# Side-chain replacements in an antibody Fv against pseudouridine synthase D

The target is ribosomal large subunit pseudouridine synthase D from Enterobacteriaceae.

Target (residues cited without a prefix): MAQRVQLTATISENQLGQRLDQALAEMFPDYSRSRIKEWILNQRVLVNGQLCDKPKEKVLGGEQVAIDAEIDEEIRFEAQDIPLDIVYEDDDILVINKPRDLVCASGRR

Starting Fv (heavy chain H: and light chain L:, each numbered sequentially): VH: QVQLVQSGAEVKKPGASVKVSCKASGYTFTTGYIVWVRQAPGQGLEWMGDLSAGFNATFYSENFKGRVTMTRDTSTSTVYMELSSLRSEDTAVYYCARYEFYNRAFDHWGQGTLVTVSS VL: DIQMTQSPSSLSASVGDRVTITCQASQDVSNYLSWYQQKPGKAPKLLIYYADRLADGVPSRFSGSGSGQDYTLTISSLQPEDFATYYCLQTYSTPWTFGQGTKLEIK

This is the structural model for those sequences.
């Protein structure tokens, strides 16, 4: 299962000269720059109606951007104070990422 | 005057494939999405997936376990949906519809194509 | 997957009645909720998008409301042409899912 992420925005004039991935990460703070870069590389981003696969492309301001991507949905405990490098493996365990999962027993969600 | 015109009814045997076409007119084809929705007799509606000409992307429902493929021919403004390994429970009316990205809704629909799978 | 539950599954009403149909999502769909009307032998027709926006050409007696998980379609004064099956659809998360439908019949 995957959450469908569909976003639109107009790049601000005060972002002139920024990289596309940087500009979009500032406009969509719920998503990391690394994730934004991945979407651009996978042709999930339109700039003025055209596919863009170059995260480093400099923006001018005023560009219309559309994003259509997916985020995998997982059952895990997510704690804001736990480093994101941790991935939890089983559905009821809330720890660790690339090495392994850990328990975040601050339970609330 | 957006129109979506689908190919005609089909009768298939279990294990076969069917390919349904949806020809679009009245808007710029390459800026839109076509979704496919099916309706078994007397039943509700089920989303099968979508194809975007603008994003060069397809999204398929996992319920079809890789049996569905959607393709496009921009020279004829036509989208195709192919469903393989047909089963009797695939008997349904298959609709194409235009998905409005901004509004996230299906604003125009084809007339439907009945696919009958009988053993 | 987000399950969409419509209520009621069917109802009978008279011309002129005010009719309310509800749609409950198993999780927040952030107003990415649309309503469709389907008559026998015909394709569905869009009525409402983004929870409360009236689609072009749809009579003003149709309205939508709600947020989060709970959404409502209202027909303020039922007309003879409104007897149909009504579906809600969430387009927040894939798979995109319809409610099971509400059949509105003439009394």
């Amino acid at each position: 299962m995957a959450q469908r992420v569909q976003l639109t925005a107009t790049i601000s004039e005060n972002q002139l000269g920024q990289r596309l991935d940087q500009a979009l990460a500032e406009m969509f703070p719920d998503y990391s720059r690394s994730r934004i870069k991945e979407w651009i590389l996978n042709q999930r981003v339109l700039v003025n109606g055209q596919l863009c696969d170059k995260p480093k492309e400099k923006v001018l301001g005023g560009e219309q951007v559309a994003i259509d991507a997916e985020i995998d949905e997982e059952i895990r405990f997510e704690a804001q104070d736990i480093p994101l490098d941790i991935v939890y493996e089983d559905d009821d365990i809330l720890v660790i990422n690339k090495p392994r999962d850990l328990v975040c027993a601050s339970g609330r969600r | 005057q957006v129109q979506l015109v689908q190919s005609g009814a089909e009768v298939k045997k279990p294990g076969a494939s069917v390919k349904v076409s949806c020809k679009a007119s009245g808007y710029t084809f390459t800026t839109g999405y076509i979704v496919w929705v099916r309706q078994a007799p007397g039943q509700g509606l089920e989303w099968m997936g979508d194809l975007s000409a603008g994003f060069n992307a397809t999204f398929y429902s996992e319920n079809f376990k890789g049996r569905v493929t959607m393709t496009r021919d921009t020279s004829t403004s036509t989208v195709y949906m192919e469903l393989s390994s047909l089963r009797s429970e695939d008997t349904a009316v298959y609709y194409c519809a235009r998905y409005e990205f901004y509004n996230r809704a299906f604003d125009h629909w084809g007339q439907g194509t009945l696919v009958t799978v009988s053993s | 997957d987000i399950q969409m539950t419509q209520s009621p599954s069917s109802l009978s009403a008279s011309v002129g009645d005010r009719v309310t149909i509800t749609c409950q999502a198993s999780q927040d769909v952030s107003n990415y909720l649309s309503w469709y009307q389907q008559k026998p032998g015909k394709a569905p027709k869009l009525l409402i998008y983004y929870a409360d926006r009236l689609a072009d050409g749809v009579p003003s007696r149709f309205s939508g409301s709600g947020s989060g998980q709970d959404y409502t379609l209202t027909i303020s004064s039922l007309q003879p042409e409104d007897f149909a099956t009504y579906y809600c659809l969430q387009t927040y998360s894939t798979p995109w899912t319809f409610g099971q439908g509400t059949k509105l019949e003439i009394k």

All structures and binding effects described here are computed, not measured.

## H:F101M

Here H:F101M is examined, at a CDR-H3 position where phenylalanine rests against Gln6, Thr8, Ala66 and Asp68. Predicted binding is enhanced, and the candidate becomes the working design. H:Met101 meets the same residues, so the contacts do not explain the gain, although a flexible chain may fit this surface more easily than a ring.

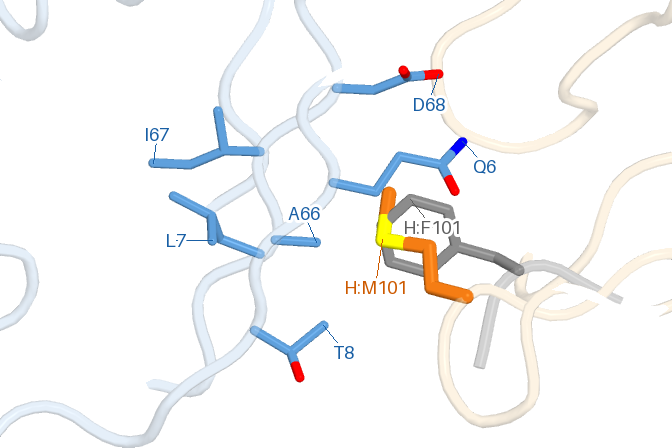
H:F101M, with the old side chain gray, the new one orange, and target residues including Gln6, Thr8, Ala66 and Asp68 blue. In every panel, a dashed line is a polar contact in that particular model; the text counts only contacts that most of the models share.

## H:F55L + H:R104H + L:Y92G

H:Phe55 in CDR-H2 covers Arg44, Val45, Leu46, Ala66, Ile67 and Asp68, while H:Arg104 grazes Gln6 and L:Tyr92 grazes Gln3 and Arg4. In the prediction, this candidate looks like a step backward and is dropped. The pose shifts, H:Leu55 misses Ala66 and Ile67, and neither H:His104 nor L:Gly92 holds a contact. Reduced hydrophobic coverage is one plausible cause.

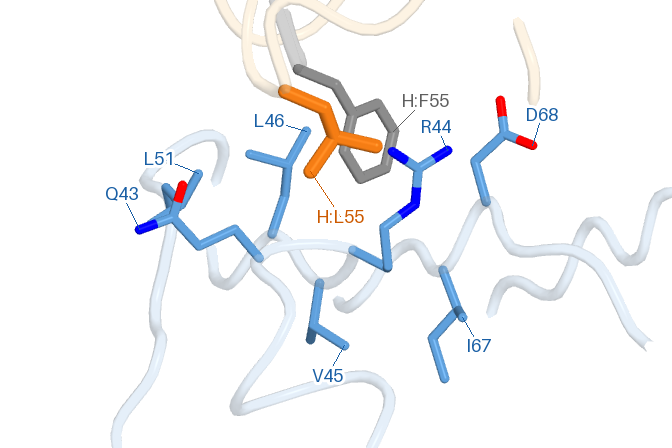
H:F55L beside target Arg44, Val45, Leu46, Ile67 and Asp68.

## L:S93Y

Consider L:S93Y in CDR-L3, where serine only brushes Gln3. It is predicted to help binding and is retained. H:Arg104 now lies against Gln6, L:Tyr92 hydrogen-bonds to Gln3, and L:Tyr93 itself reaches Met1, Gln3 and Glu73. The large ring probably supports the target's N-terminus across a gap that serine cannot span.

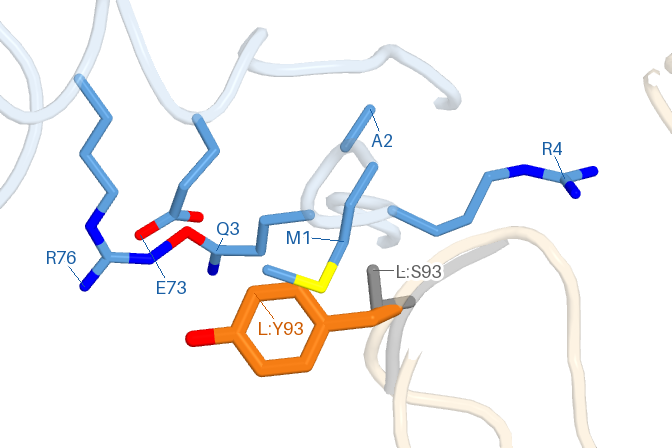
L:S93Y beside target Met1, Gln3 and Glu73.

## H:T58I + H:F59Y + L:L33R

H:Phe59 in CDR-H2 contacts Arg4, Asp68 and Glu70, whereas H:Thr58 and the CDR-L1 residue L:Leu33 have no stable contact. The candidate is probably a worse binder, as modelled, and is set aside. H:Tyr59 hydrogen-bonds to Asp68 and the H:Asn56 backbone to Arg44, while H:Ile58 and L:Arg33 stay off the target. However, L:Thr94 loses Ala2 and Arg4, and H:Met101 loses Asp68, which may outweigh the new bonds.

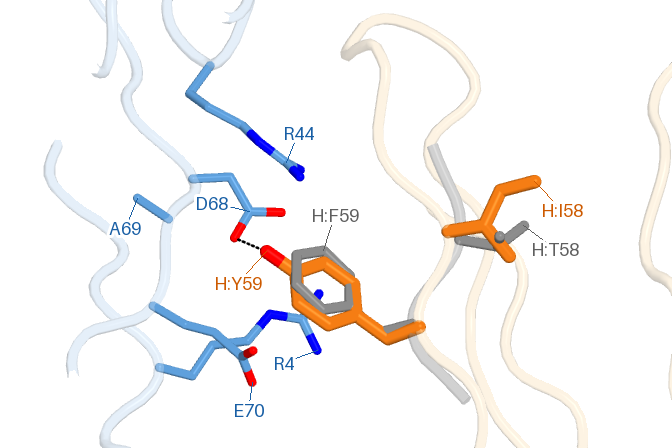
H:T58I + H:F59Y with target Arg4, Arg44, Asp68 and Glu70.

## H:A57S + H:T58I + L:L33R

Of these positions, only H:Ala57 in CDR-H2 approaches the target, skimming Arg44. If the binder takes on all three replacements, its engagement is expected to be enhanced, so they are carried forward. The H:Ser57 hydroxyl hydrogen-bonds to Arg44, the other two residues remain out of contact, and H:Met101 loses Asp68. The new bond plausibly contributes, though its effect is not isolated.

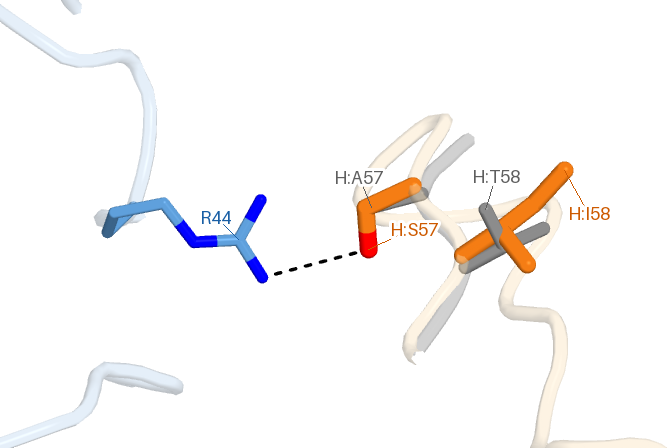
H:A57S + H:T58I with target Arg44.

## H:F59Y

H:F59Y alone adds a hydroxyl to the ring that touches Arg4, Asp68 and Glu70. Predicted affinity stands about level with that of the working design, which keeps phenylalanine. H:Tyr59 contacts only Arg4 and Glu70, and its hydroxyl apparently finds no target partner here.

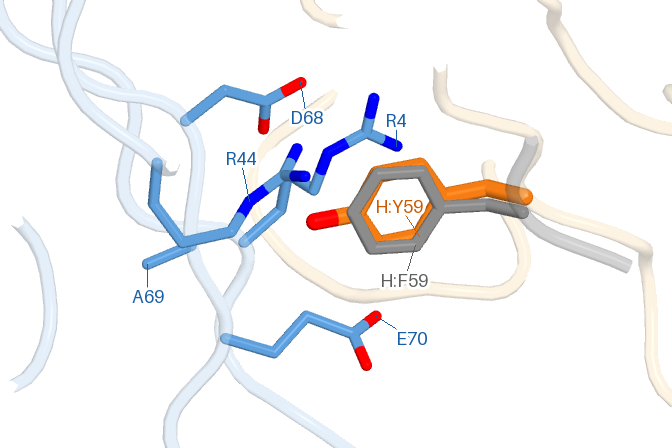
H:F59Y beside target Arg4, Arg44, Asp68 and Glu70.

## H:Y33R

Here H:Y33R is examined in CDR-H1, where tyrosine leans on Asp68 and hydrogen-bonds to it. Predicted binding is greatly diminished, and tyrosine stays. H:Arg33 forms a salt bridge with Asp68 but also sits close to the positive Arg4. Repulsion and loss of the ring probably cost more than the bridge returns.

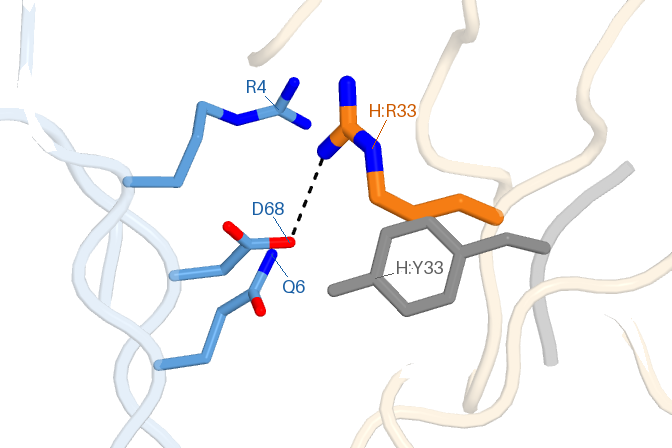
H:Y33R beside target Arg4, Gln6 and Asp68.

## H:Y33K + H:F55L + L:Y92W

H:Tyr33 bonds to Asp68, H:Phe55 covers the patch around Leu46, and L:Tyr92 bonds to Gln3 and pairs backbones with Arg4. The modelled candidate looks like a large step backward and is discarded. H:Lys33, like arginine, bridges to Asp68 while approaching Arg4, and H:Asp50 now lies near the like-charged Asp68. H:Leu55 loses Ala66 through Asp68, and L:Trp92 loses the Gln3 hydrogen bond. Charge conflict and poorer coverage may both contribute.

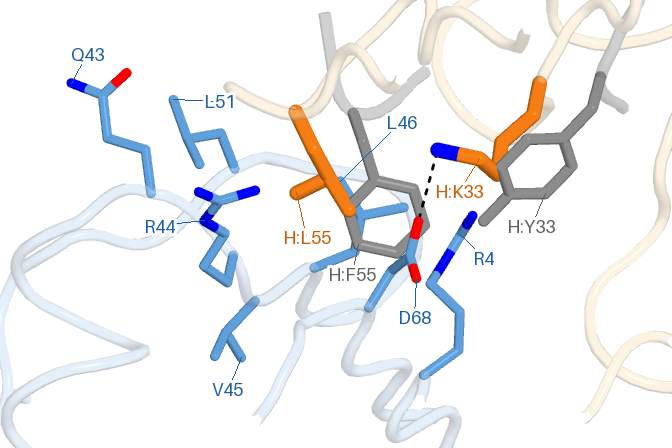
H:Y33K + H:F55L with target Arg4, Arg44, Val45, Leu46 and Asp68.

## H:G32D + H:F59Y + H:Y102P

Consider H:F59Y, at the ring facing Arg4, Asp68 and Glu70, together with replacements of H:Gly32 and H:Tyr102, which hold no contact. The combination is predicted to help binding and becomes the working design. H:Tyr59 keeps the ring contacts and hydrogen-bonds to Arg44 and to both the side chain and backbone of Asp68. H:Asp32 stays off the target, H:Pro102 grazes Gln6 and Thr8, and new hydrogen bonds join H:Tyr99 to Arg4 and H:Arg104 to Gln6. Because H:F59Y alone is neutral, its companions appear to matter, perhaps by shaping the loops.

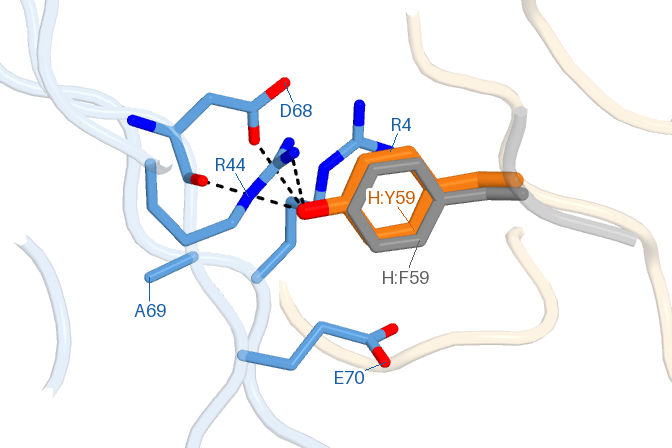
H:F59Y with target Arg4, Arg44, Asp68 and Glu70.

## H:I58T + H:Y59F + L:Y93S

These reversions affect the non-contacting H:Ile58, H:Tyr59 with its bonds to Arg44 and Asp68, and L:Tyr93 against Met1, Gln3 and Glu73. The computed result is probably a weaker binder, and it is not kept. H:Thr58 makes no contact, H:Phe59 retains only Arg4 and Glu70, and L:Ser93 scarcely reaches Gln3. Losing the two tyrosines is the likely cost.

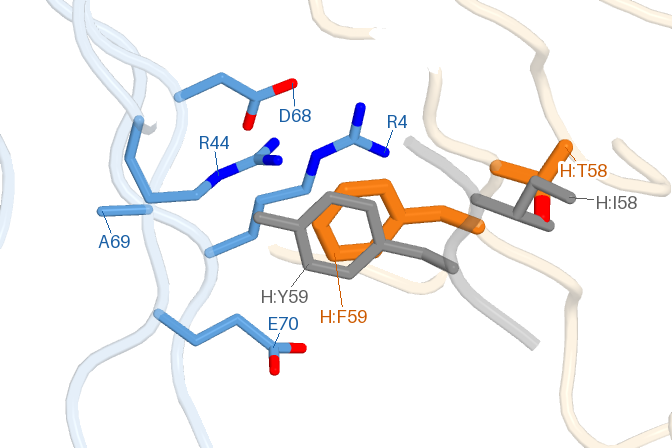
H:I58T + H:Y59F with target Arg4, Arg44, Asp68 and Glu70.

## L:Y32L + L:Y92F + L:Y93L

L:Tyr32 in CDR-L1 brushes Gln6, L:Tyr92 bonds to Gln3 and Arg4, and L:Tyr93 spans Met1, Gln3 and Glu73. If the binder takes on these replacements, its engagement is expected to be severely impaired, so the tyrosines remain. L:Leu32 leaves the target, L:Phe92 keeps only glancing contacts, and L:Leu93 misses Glu73. H:Tyr59 also loses its bonds to Asp68, suggesting that light-chain changes spread across the interface.

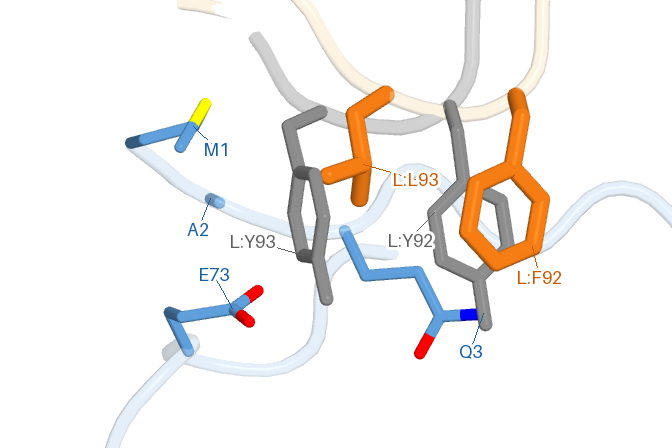
L:Y92F + L:Y93L with target Met1, Ala2, Gln3 and Glu73.

## L:Y93D

L:Y93D exchanges the ring lying against Met1, Gln3 and Glu73 for a short acid. Predicted affinity stands below that of the working design, which is unchanged. L:Asp93 touches only Gln3, and the H:Tyr59 bonds to Asp68 disappear again. Aspartate probably lacks the necessary reach and may be unwelcome near Glu73.

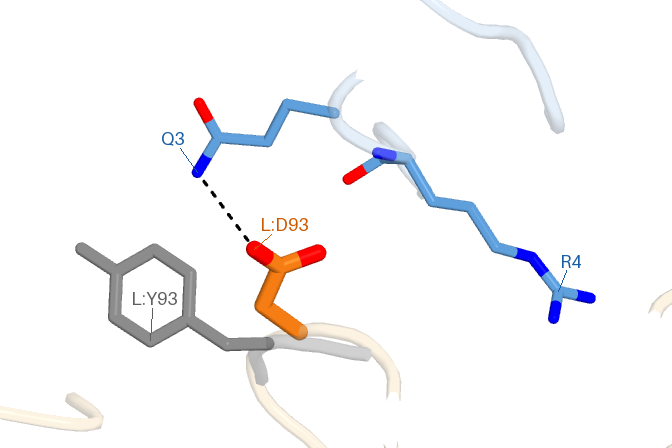
L:Y93D beside target Gln3 and Arg4, with the previous binder superimposed on the new pose.

## H:F55I + H:S57T + L:Y93R

Here replacements are examined at H:Phe55 on the hydrophobic patch, H:Ser57 bonded to Arg44, and L:Tyr93 at the target's N-terminus. Predicted binding is sharply diminished, and none is retained. In a shifted pose, H:Ile55 loses Val45, Ala66 and Ile67, H:Thr57 touches Arg44 and Asp68 without a hydrogen bond, and L:Arg93 merely skims Gln3. H:Tyr59 also parts from Asp68. Removing two broad rings may unseat the binder.

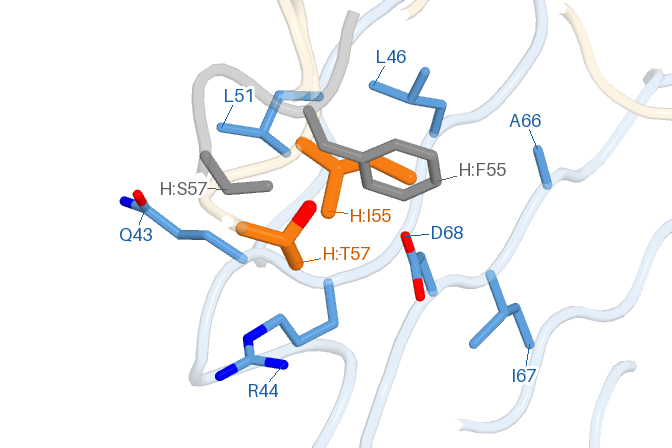
H:F55I + H:S57T with target Arg44, Leu46, Ala66, Ile67 and Asp68.

## L:Y92N

L:Tyr92 contacts and hydrogen-bonds to Gln3, and its backbone pairs with that of Arg4. In the prediction, the L:Y92N candidate looks neutral, and the working design stands. L:Asn92 keeps only the backbone bond, which suggests that the side-chain contact with Gln3 is dispensable.

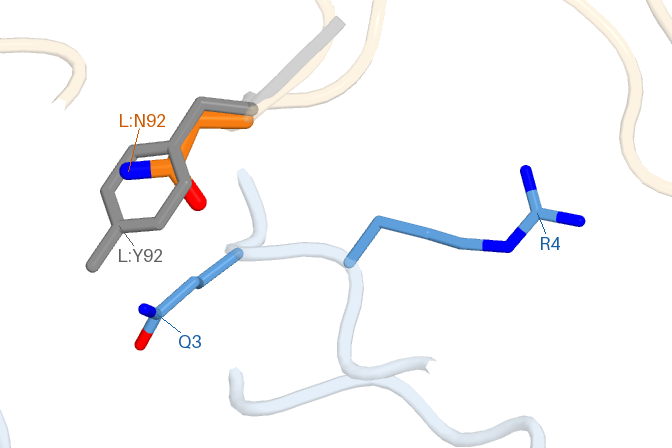
L:Y92N beside target Gln3 and Arg4.

## H:P102L + L:Y92R + L:Y93K

Consider replacing H:Pro102, which grazes Gln6 and Thr8, along with the CDR-L3 tyrosines that engage Met1, Gln3, Arg4 and Glu73. This is predicted to hurt binding and is not adopted. H:Leu102 brushes Thr8, L:Arg92 loses even the backbone bond, and L:Lys93 hardly meets Gln3. H:Tyr59 again separates from Asp68. Flexible cations seem poor substitutes for the rings, though the loss of proline may also contribute.

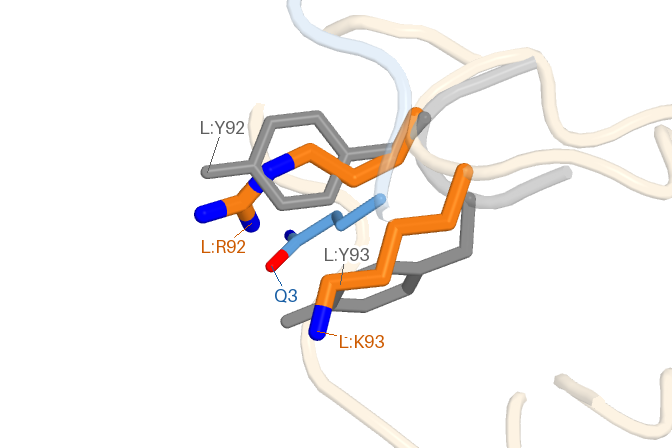
L:Y92R + L:Y93K beside target Gln3, with the previous binder superimposed on the new pose.

## H:Y33L + H:R104Y + L:W96S

H:Tyr33 bonds to Gln6 and Asp68, H:Arg104 bonds to Gln6 and the Arg4 backbone, and L:Trp96 lies against Arg4. As computed, the candidate is probably a much worse binder, and it is rejected. H:Leu33 keeps only faint contacts, L:Ser96 has none, and H:Tyr104 engages Gln6 and its backbone but not Arg4. H:Tyr59 loses Asp68 as well. Weakened support around Arg4 and Asp68 is the likely cause.

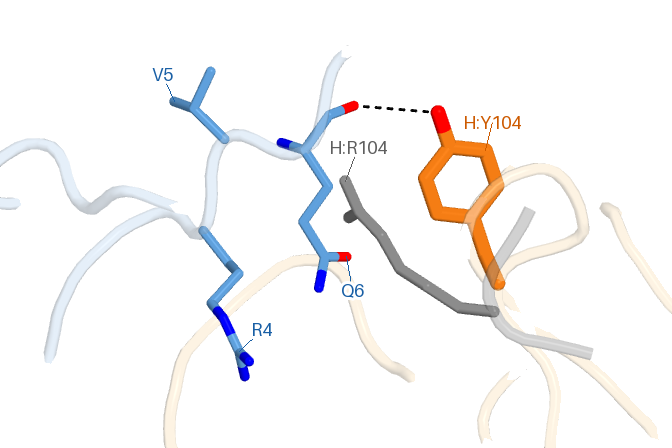
H:R104Y beside target Arg4, Val5 and Gln6.

## H:G32D + H:A57S + H:T58I + H:F59Y + H:F101M + H:Y102P + L:L33R + L:S93Y

The best design carries these replacements, has a confidently modelled interface, and is predicted to bind far better than the starting Fv.

Final sequence: VH: QVQLVQSGAEVKKPGASVKVSCKASGYTFTTDYIVWVRQAPGQGLEWMGDLSAGFNSIYYSENFKGRVTMTRDTSTSTVYMELSSLRSEDTAVYYCARYEMPNRAFDHWGQGTLVTVSS VL: DIQMTQSPSSLSASVGDRVTITCQASQDVSNYRSWYQQKPGKAPKLLIYYADRLADGVPSRFSGSGSGQDYTLTISSLQPEDFATYYCLQTYYTPWTFGQGTKLEIK

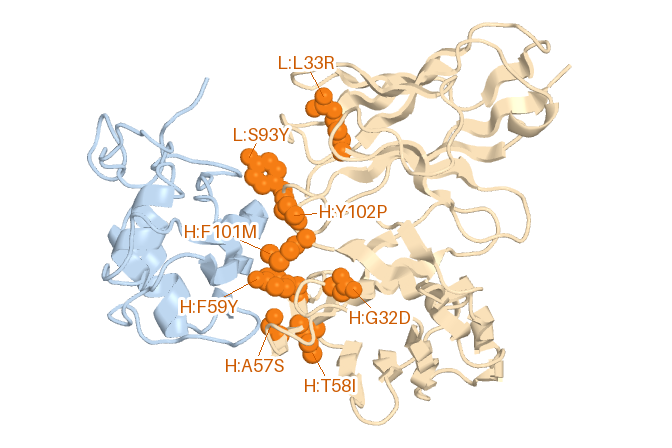
The final complex, with the target pale blue, the binder pale orange, and side chains that differ from the start as orange spheres.

The predictions favor aromatic coverage of the target's strands and N-terminus: H:Phe55 over Val45, Leu46, Ala66 and Ile67, L:Tyr93 across Met1, Gln3 and Glu73, and H:Tyr33 at Asp68. At H:101, flexible methionine is preferred to phenylalanine. Hydroxyls at H:57 and H:59 suit Arg44 and Asp68, although each is favored only in combination with other replacements. H:Asp50, H:Tyr99, H:Arg104, L:Thr94 and L:Trp96 complete the setting around Arg4 and Gln6, while L:92 tolerates asparagine with its backbone pairing intact.

The predictions disfavor a positive charge at H:33, where pairing with Asp68 also means approaching Arg4. Every candidate that trades H:Phe55 for an aliphatic residue, or L:Tyr93 for a small, aliphatic or charged one, also has weaker predicted binding, though only L:Y93D is tested alone.